# Mutations in a minibinder against carbon monoxide dehydrogenase subunit G

Target, carbon monoxide dehydrogenase subunit G from Burkholderiales: MNITGERQLAVDRQAAWESLFDPAILQQCIPGCVSVEREDETRYRAVVVMAIGPVKARFSGTFAIADAQAPGRCRLVFEGSGGAAGLAKGGADVVLDPADGGTRLAYDAQAQVAGKLAQVGARLIEGVARKLAGEFFDRFETAVTAGQT

Starting design, a 71-residue minibinder: NNEFDFFFGMIAAELTKMLEELVENGGDSEEARRAREILRRFKKYREENNVTTGEEAAEALFEVIAKFLNQ

Predicted structure:
Amino acid sequence: MNITGERQLAVDRQAAWESLFDPAILQQCIPGCVSVEREDETRYRAVVVMAIGPVKARFSGTFAIADAQAPGRCRLVFEGSGGAAGLAKGGADVVLDPADGGTRLAYDAQAQVAGKLAQVGARLIEGVARKLAGEFFDRFETAVTAGQT
Amino acid sequence: NNEFDFFFGMIAAELTKMLEELVENGGDSEEARRAREILRRFKKYREENNVTTGEEAAEALFEVIAKFLNQ
Repeated sequence: MNITGERQLAVDRQAAWESLFDPAILQQCIPGCVSVEREDETRYRAVVVMAIGPVKARFSGTFAIADAQAPGRCRLVFEGSGGAAGLAKGGADVVLDPADGGTRLAYDAQAQVAGKLAQVGARLIEGVARKLAGEFFDRFETAVTAGQT
Repeated sequence: NNEFDFFFGMIAAELTKMLEELVENGGDSEEARRAREILRRFKKYREENNVTTGEEAAEALFEVIAKFLNQ
């Protein structure tokens, strides 16, 4: 099942495109994120701090922005390992189109899980994926608008 | 480094938040009752296994949910 959404951005398409690859903007898009560093042309490292119940936890890992066709489309790619708990893969195809003095961003997100995490069930995982994708792009819209120059 | 991937951790954190919100807002619904029981088992598991790290907490949450849904 695909998780889709759209946002209207108050910047032109080139500015929106550049923002998608900006570590400072990406940091604002990820809840609990304390840093994002660009490792190469497509790869980034993120560190986040968040709560799992009463346990405050620090996590790190990498993500990528692949298949870039500037300035109009790319694919965000997340992979994760939880050791014995399994694997998670997520992605979002992103399309930018000029619209009404700004940019329409459309996304199509998907998630796949394996191992113990898969035993949590597809409905719960889809709910999590919908919330994470929505939050990311809500924050992206806010960060891009706040940075308007 | 000994890294638990941030994406996996984010999934665990969001699941916990969803369960907590359902308990807070769900009243007497079946969904709220199930969320309360999952969170009760998560707490018991953490206490019995001396869970103190984020990796341990994420693994505990997934284990508890998986066992709850398969019983």

## The site

The site combines strands and helices. The target's strands present nonpolar side chains, including V48, M50, I52, F59 and F78, beside a glycine-rich stretch from G80 to A88. Its helices add L117, V120, L124 and V128, bordered by the charged K116, K131 and E135.

In the starting binder, D5 and F6 form backbone-to-backbone hydrogen bonds with target S81 and S60, respectively. Binder helix 1 runs from the strands toward target K131, while helix 3 reaches target K116 and V120. All structures here, and all judgments of whether binding rises, falls or holds, are computed rather than measured.

## The strand face and the rim

The mutation F42->Y, in binder helix 2, ranks about the same as the starting design and is not kept. The phenylalanine only grazes target I52 and G53, whereas tyrosine rests against I52 and hydrogen bonds to its backbone. The added bond brings no evident benefit, perhaps because it merely replaces bonds to water.

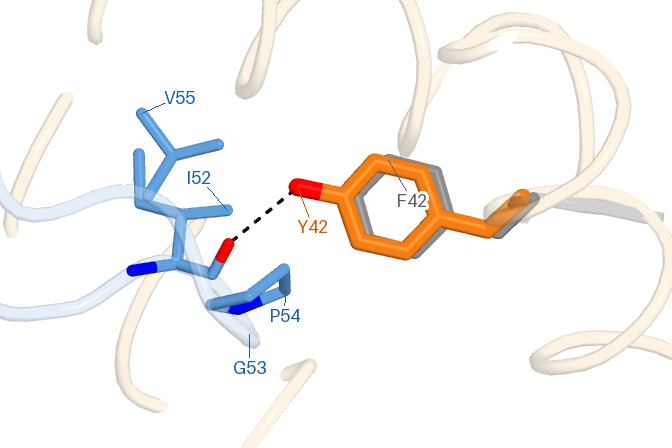
Binder mutation F42->Y, with the old side chain in gray, the new one in orange and target I52, G53, P54 and V55 in blue. In every panel, a dashed line is a polar contact in that particular model; the text follows the consensus of the predictions, so the two can differ.

With F8->I, in helix 1, computed binding goes up, and the variant becomes the best design so far. The phenylalanine spreads over target S81, G82, A85 through A88, and L117. Isoleucine covers a smaller patch made of G80, S81, L87 and A88, and binder E59 comes to rest on target A85. A compact, branched hydrocarbon probably fits this glycine-rich surface more comfortably than a ring.

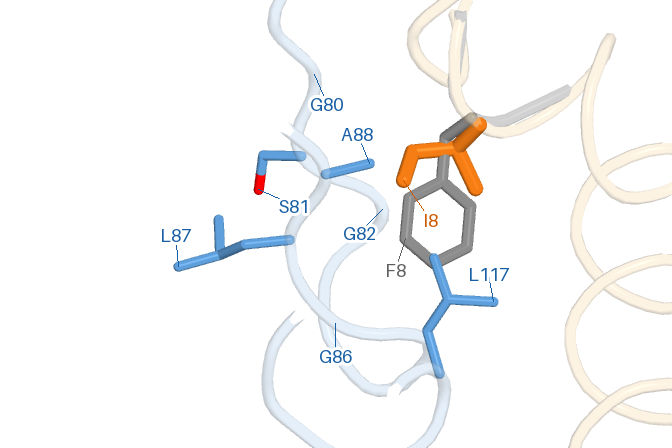
Binder mutation F8->I beside target G80, S81, G82, L87, A88 and L117.

At the neighboring position, G9->W is superior by the score and is carried forward. Glycine, having no side chain, hardly reaches target M50, I52 and F59. Tryptophan lies against these residues and A57, and hydrogen bonds to the backbone of M50 and A57. Nearby, binder M10 gains target V48, while binder F6 loses target T62 and F63. Covering the nonpolar patch around M50 and F59 is a plausible source of the gain.

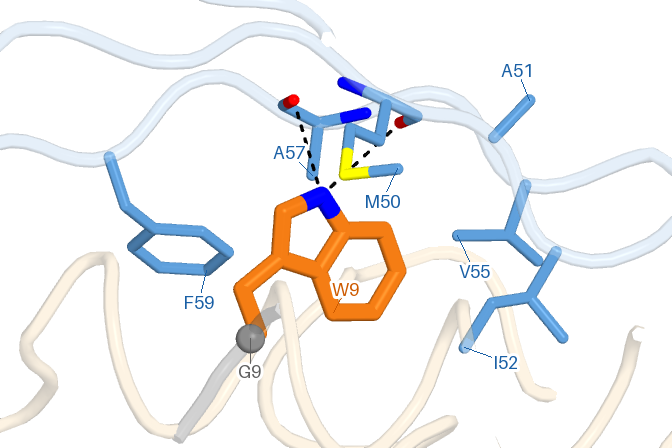
Binder mutation G9->W with target M50, I52, A57 and F59.

In the N-terminal loop, E3->H leaves the ranking essentially unchanged and is set aside. Although binder E3 hydrogen bonds to target S60 in the starting model, in the best design so far it only skims target S81, G82 and G83. Histidine does the same, which suggests that little depends on this side chain.

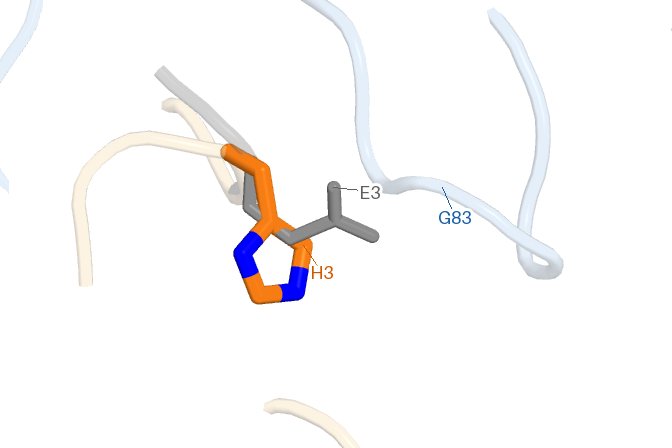
Binder mutation E3->H near target G83.

The charge reversal R34->E, in helix 2, ranks level with the best design so far, so arginine stays. The arginine has no lasting contact with the target, while glutamate forms a salt bridge with target R123. Such a pair at the rim may earn little because water already solvates both charges well.

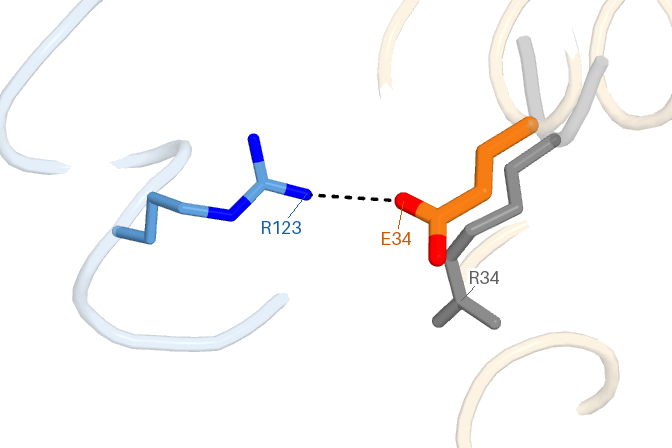
Binder mutation R34->E with target R123.

## The N-terminal loop and helix 1

A variant combining F4->V and D5->Q in the loop, I11->L in helix 1 and E63->D in helix 3 ranks far worse and is discarded. Valine loses the phenylalanine's contact with target F59, glutamine loses the aspartate's hydrogen bonds to target S81, and leucine keeps target V128 but not L117. Binder D63 preserves the salt bridge with target K116. The backbone bond between binder F6 and target S60 also disappears. Loosened pairing with the strands could explain the drop, but no single mutation can be blamed.

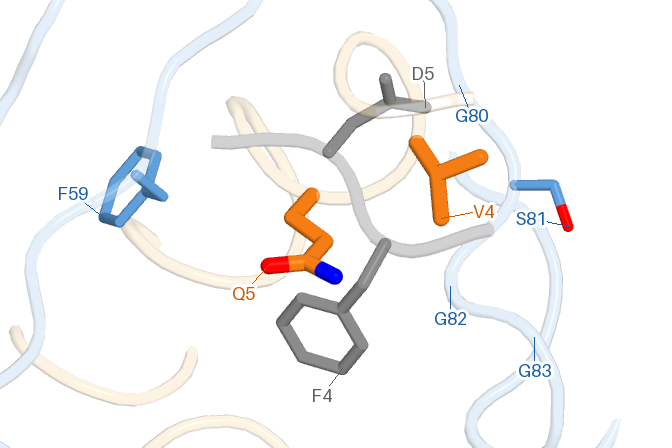
Binder mutations F4->V and D5->Q near target F59 and G80 through G83, with the old binder laid onto the new pose.

Computed binding holds about steady with W9->P, and the best design so far retains tryptophan. Proline gives up the hydrogen bonds to target M50 and A57 but still sits against M50 and F59, and binder A12 regains target I52. This suggests that the shared nonpolar contact matters more than tryptophan's size or hydrogen bonds. Position 9 also lies near the start of helix 1, where proline is generally easier to accommodate than in mid-helix.

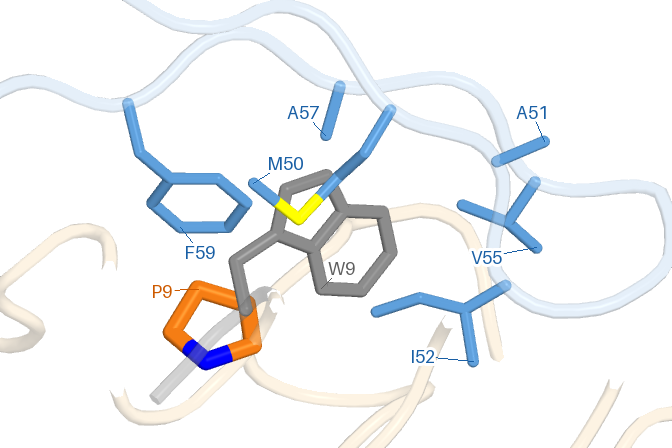
Binder mutation W9->P with target M50, I52, A57 and F59.

Farther along helix 1, V23->A makes no appreciable difference to the score and is not adopted. Neither residue makes a stable contact with the target, consistent with a position outside the interface.

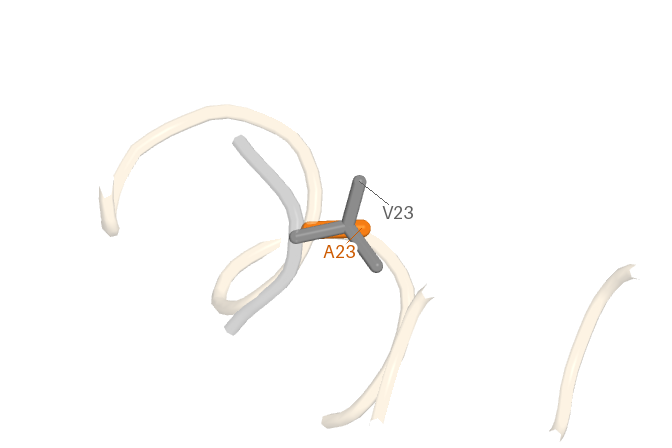
Binder mutation V23->A, with no target residue close enough to be drawn.

The mutation I8->T sends computed binding sharply down, and isoleucine remains. Where isoleucine lies along target G80, S81, G82, L87 and A88, threonine only brushes A88. The backbone bonds from binder D5 to target S81 and from binder F6 to target S60 are lost too. Threonine is branched like isoleucine but smaller and polar, so sufficient nonpolar bulk here appears to help seat the adjacent backbone.

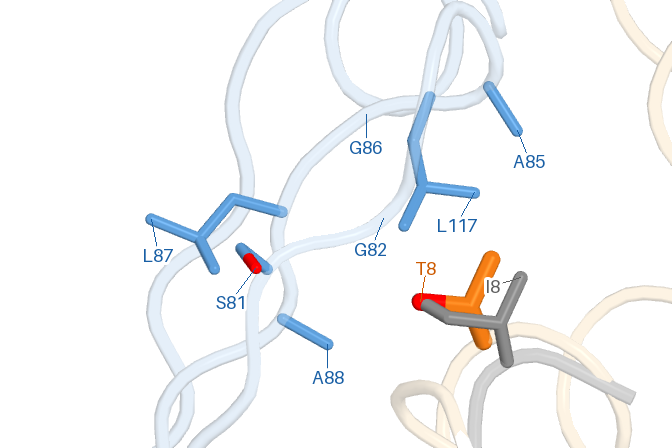
Binder mutation I8->T beside target S81, G82, L87 and A88.

## Helix 3 and the target's helices

At the start of binder helix 3, G54->Q is far inferior by the score and is dropped. Glycine sits at the fringe of target V55, A57 and F59. Glutamine makes contact with A57, but binder F4 loses target F59 and binder D5 loses its hydrogen bonds to target S81. The added side chain may act as a wedge, shifting the binder enough to disturb its N-terminal loop.

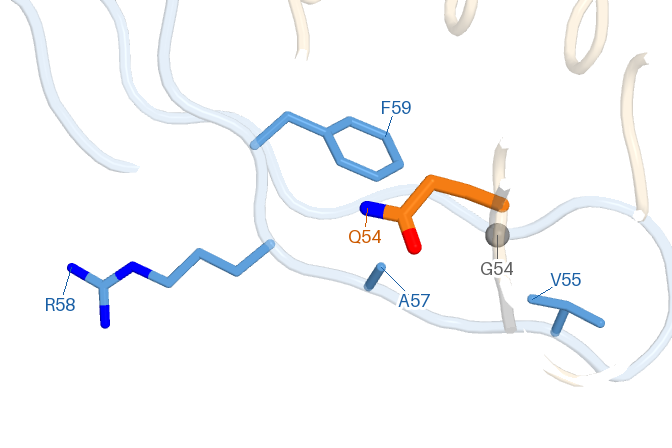
Binder mutation G54->Q with target V55, A57, R58 and F59.

Combining I8->A in helix 1 with F62->M, I65->E and A66->E in helix 3 gives a variant that ranks far worse and is not kept. Beforehand, binder I8 covers the glycine-rich stretch, F62 meets target A85, L117 and V120, I65 meets V120, and A66 meets Q119. The variant cannot be placed reliably on the target, so its contacts are unknown. Reduced nonpolar bulk and new charge beside target V120 are both plausible causes, and they cannot be separated.

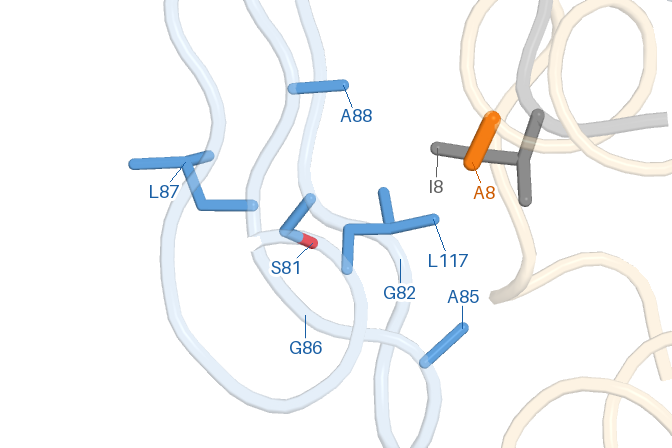
Binder mutation I8->A with target S81, G82, A85 through A88, and L117.

The helix 1 mutation E14->G ranks about equal to the best design so far, which keeps its glutamate. That side chain lies against target V128, K131 and L132 and forms a salt bridge with K131, but it also approaches the like-charged target E135. Glycine retains only faint contact, while binder K17 picks up target K131 and binder M18 picks up target L124. Relief of repulsion and these adjustments may offset what is lost.

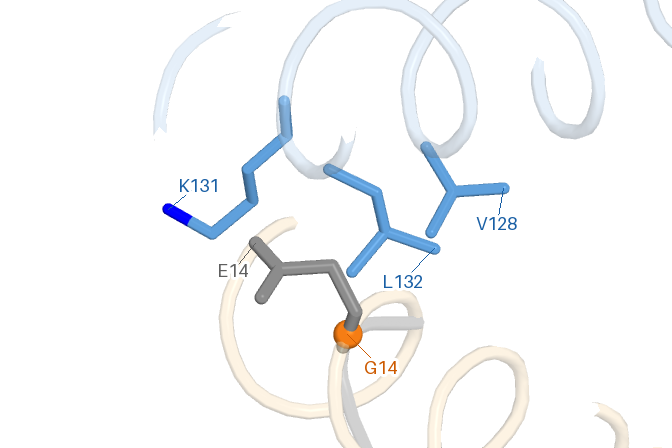
Binder mutation E14->G opposite target V128, K131 and L132.

## The strand contacts and the helix 3 flank

Together, F6->A, F7->I, W9->P and L22->E, all in helix 1, rank better, and all four enter the best design so far. Alanine keeps target V48, F59 and the backbone bond to S60, while giving up the ring's contacts with A46, G61 and F78. Isoleucine at position 7 stays on target F78 and A88, trading E79, K89 and G90 for G80. Proline again covers target M50 and F59, and position 22 has no persistent target contact in either form.

Binder D5 also gains a hydrogen bond to the backbone of target T62 and loses one to S81, although its backbone pairing with S81 remains. Smaller side chains may let this segment settle better against the strands. Proline alone is roughly neutral, so the gain presumably involves the other mutations or the combination.

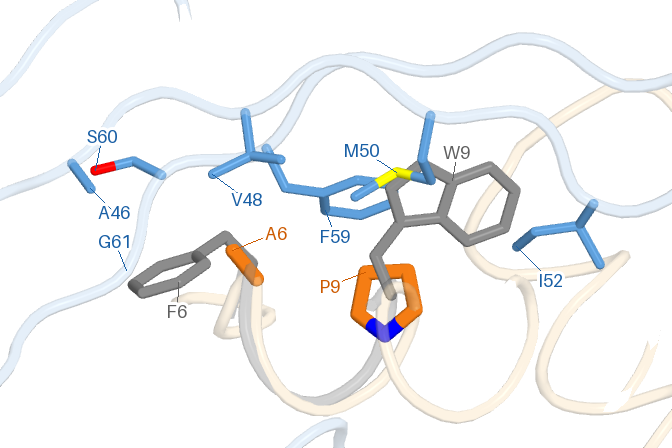
Binder mutations F6->A and W9->P with target A46, V48, M50, I52, F59, S60 and G61.

From this design, A6->I lowers computed binding, and alanine is retained. Isoleucine still touches target V48, F59 and S60 and adds G61, but the backbone bond to S60 is gone, as is the bond from binder D5 to target T62. Size alone is an unlikely cause, since the larger phenylalanine can keep the S60 bond. Branching close to the backbone may be what hinders the pairing.

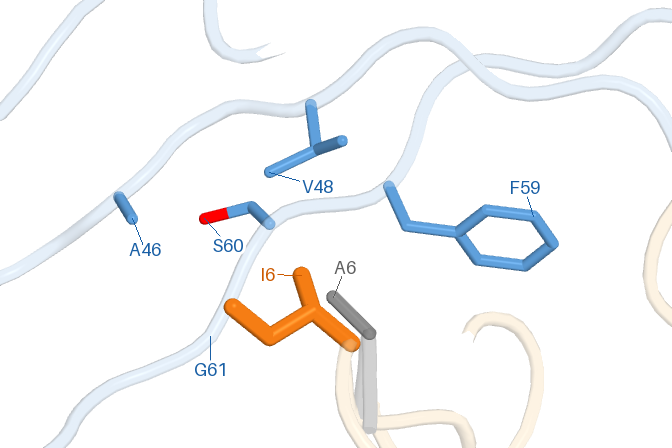
Binder mutation A6->I among target A46, V48, F59, S60 and G61.

In the loop before helix 3, T53->W is inferior by the score and is not carried forward. Both residues make only glancing contact with target V55. Elsewhere, a hydrogen bond from binder D5 switches from target T62 back to S81, and binder M10 gains target M50. The local contacts do not explain the decline.

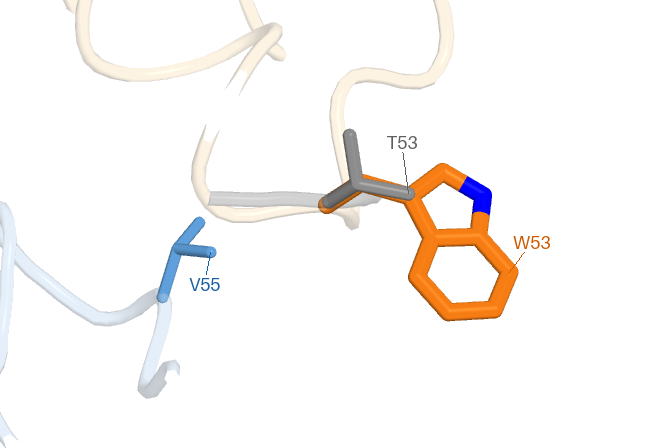
Binder mutation T53->W near target V55.

Computed binding falls steeply when the loop mutations D5->K and T53->Y accompany F62->D and E63->Y in helix 3, and the variant is rejected. Its modelled placement is too uncertain to yield contacts. In the best design so far, binder D5 bonds to target T62 and S81, F62 covers target A85, L117 and V120, and E63 pairs with target K116. The mutations reverse the first residue's charge, put a carboxylate at a nonpolar contact and remove the lysine's partner. Any of these could contribute, as could another aromatic ring at position 53.

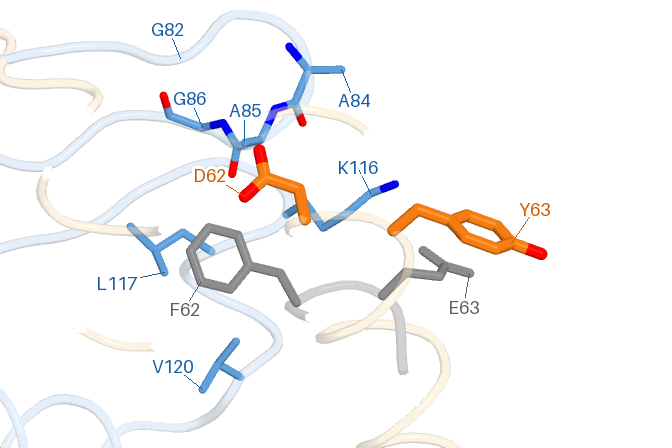
Binder mutations F62->D and E63->Y near target A85, K116, L117 and V120, with the variant laid onto the earlier design's pose.

A variant with F4->M in the N-terminal loop, M18->E in helix 1, and A57->I and E59->D in helix 3 ranks worse and is set aside. Methionine at position 4 keeps target F59 and G82 but loses A85. Glutamate at position 18 largely withdraws from target G127, V128 and K131, where the methionine rests. Binder I57 adds target P54 to I52 and V55, and binder D59 exchanges contact with target A85 for a salt bridge with K116. The lost nonpolar contacts may outweigh these additions, though the individual effects are unresolved.

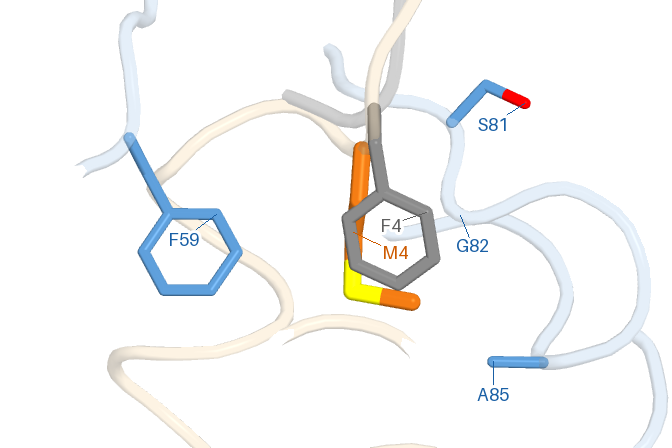
Binder mutation F4->M with target F59, S81, G82 and A85.

## The whole interface

The best design overall carries F6->A, F7->I, F8->I, G9->P and L22->E. It ranks far better than the starting design, and its interface is predicted with confidence.

Final sequence: NNEFDAIIPMIAAELTKMLEEEVENGGDSEEARRAREILRRFKKYREENNVTTGEEAAEALFEVIAKFLNQ

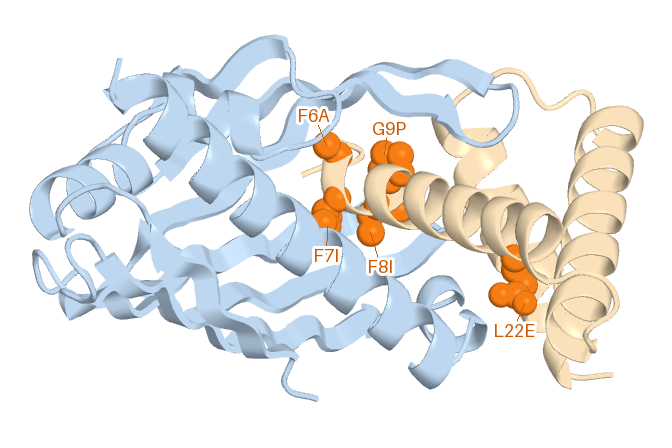
The final complex, with the target in pale blue, the binder in pale orange and the side chains that differ from the start as orange spheres.

The predictions favor a binder whose positions 5 and 6 pair their backbones with target S81 and S60, since several lower-ranking variants lose one or both bonds. The preferred segment has aspartate at 5, alanine at 6 and isoleucine at 7, although the last two enter only as part of a group. Single mutations give clearer support to a compact hydrophobic side chain at 8, against the glycine-rich stretch, and to tryptophan or proline at 9, over target M50 and F59.

Around this core, the favored design keeps binder F4 on target F59 and sets the nonpolar I11, L15, M18, F62 and I65 against the target's helices. Binder E21 and E63 pair with target K131 and K116, respectively. None of these positions is tested alone.

The predictions argue against threonine at binder position 8, isoleucine at 6, tryptophan at 53 and glutamine in place of G54. Less directly, they disfavor acidic residues at the nonpolar contacts of positions 18, 62 and 65. Extra polar bonds at the rim leave computed binding about where it was, so the predicted priority is well-fitted nonpolar contact that preserves backbone pairing with the target's strands.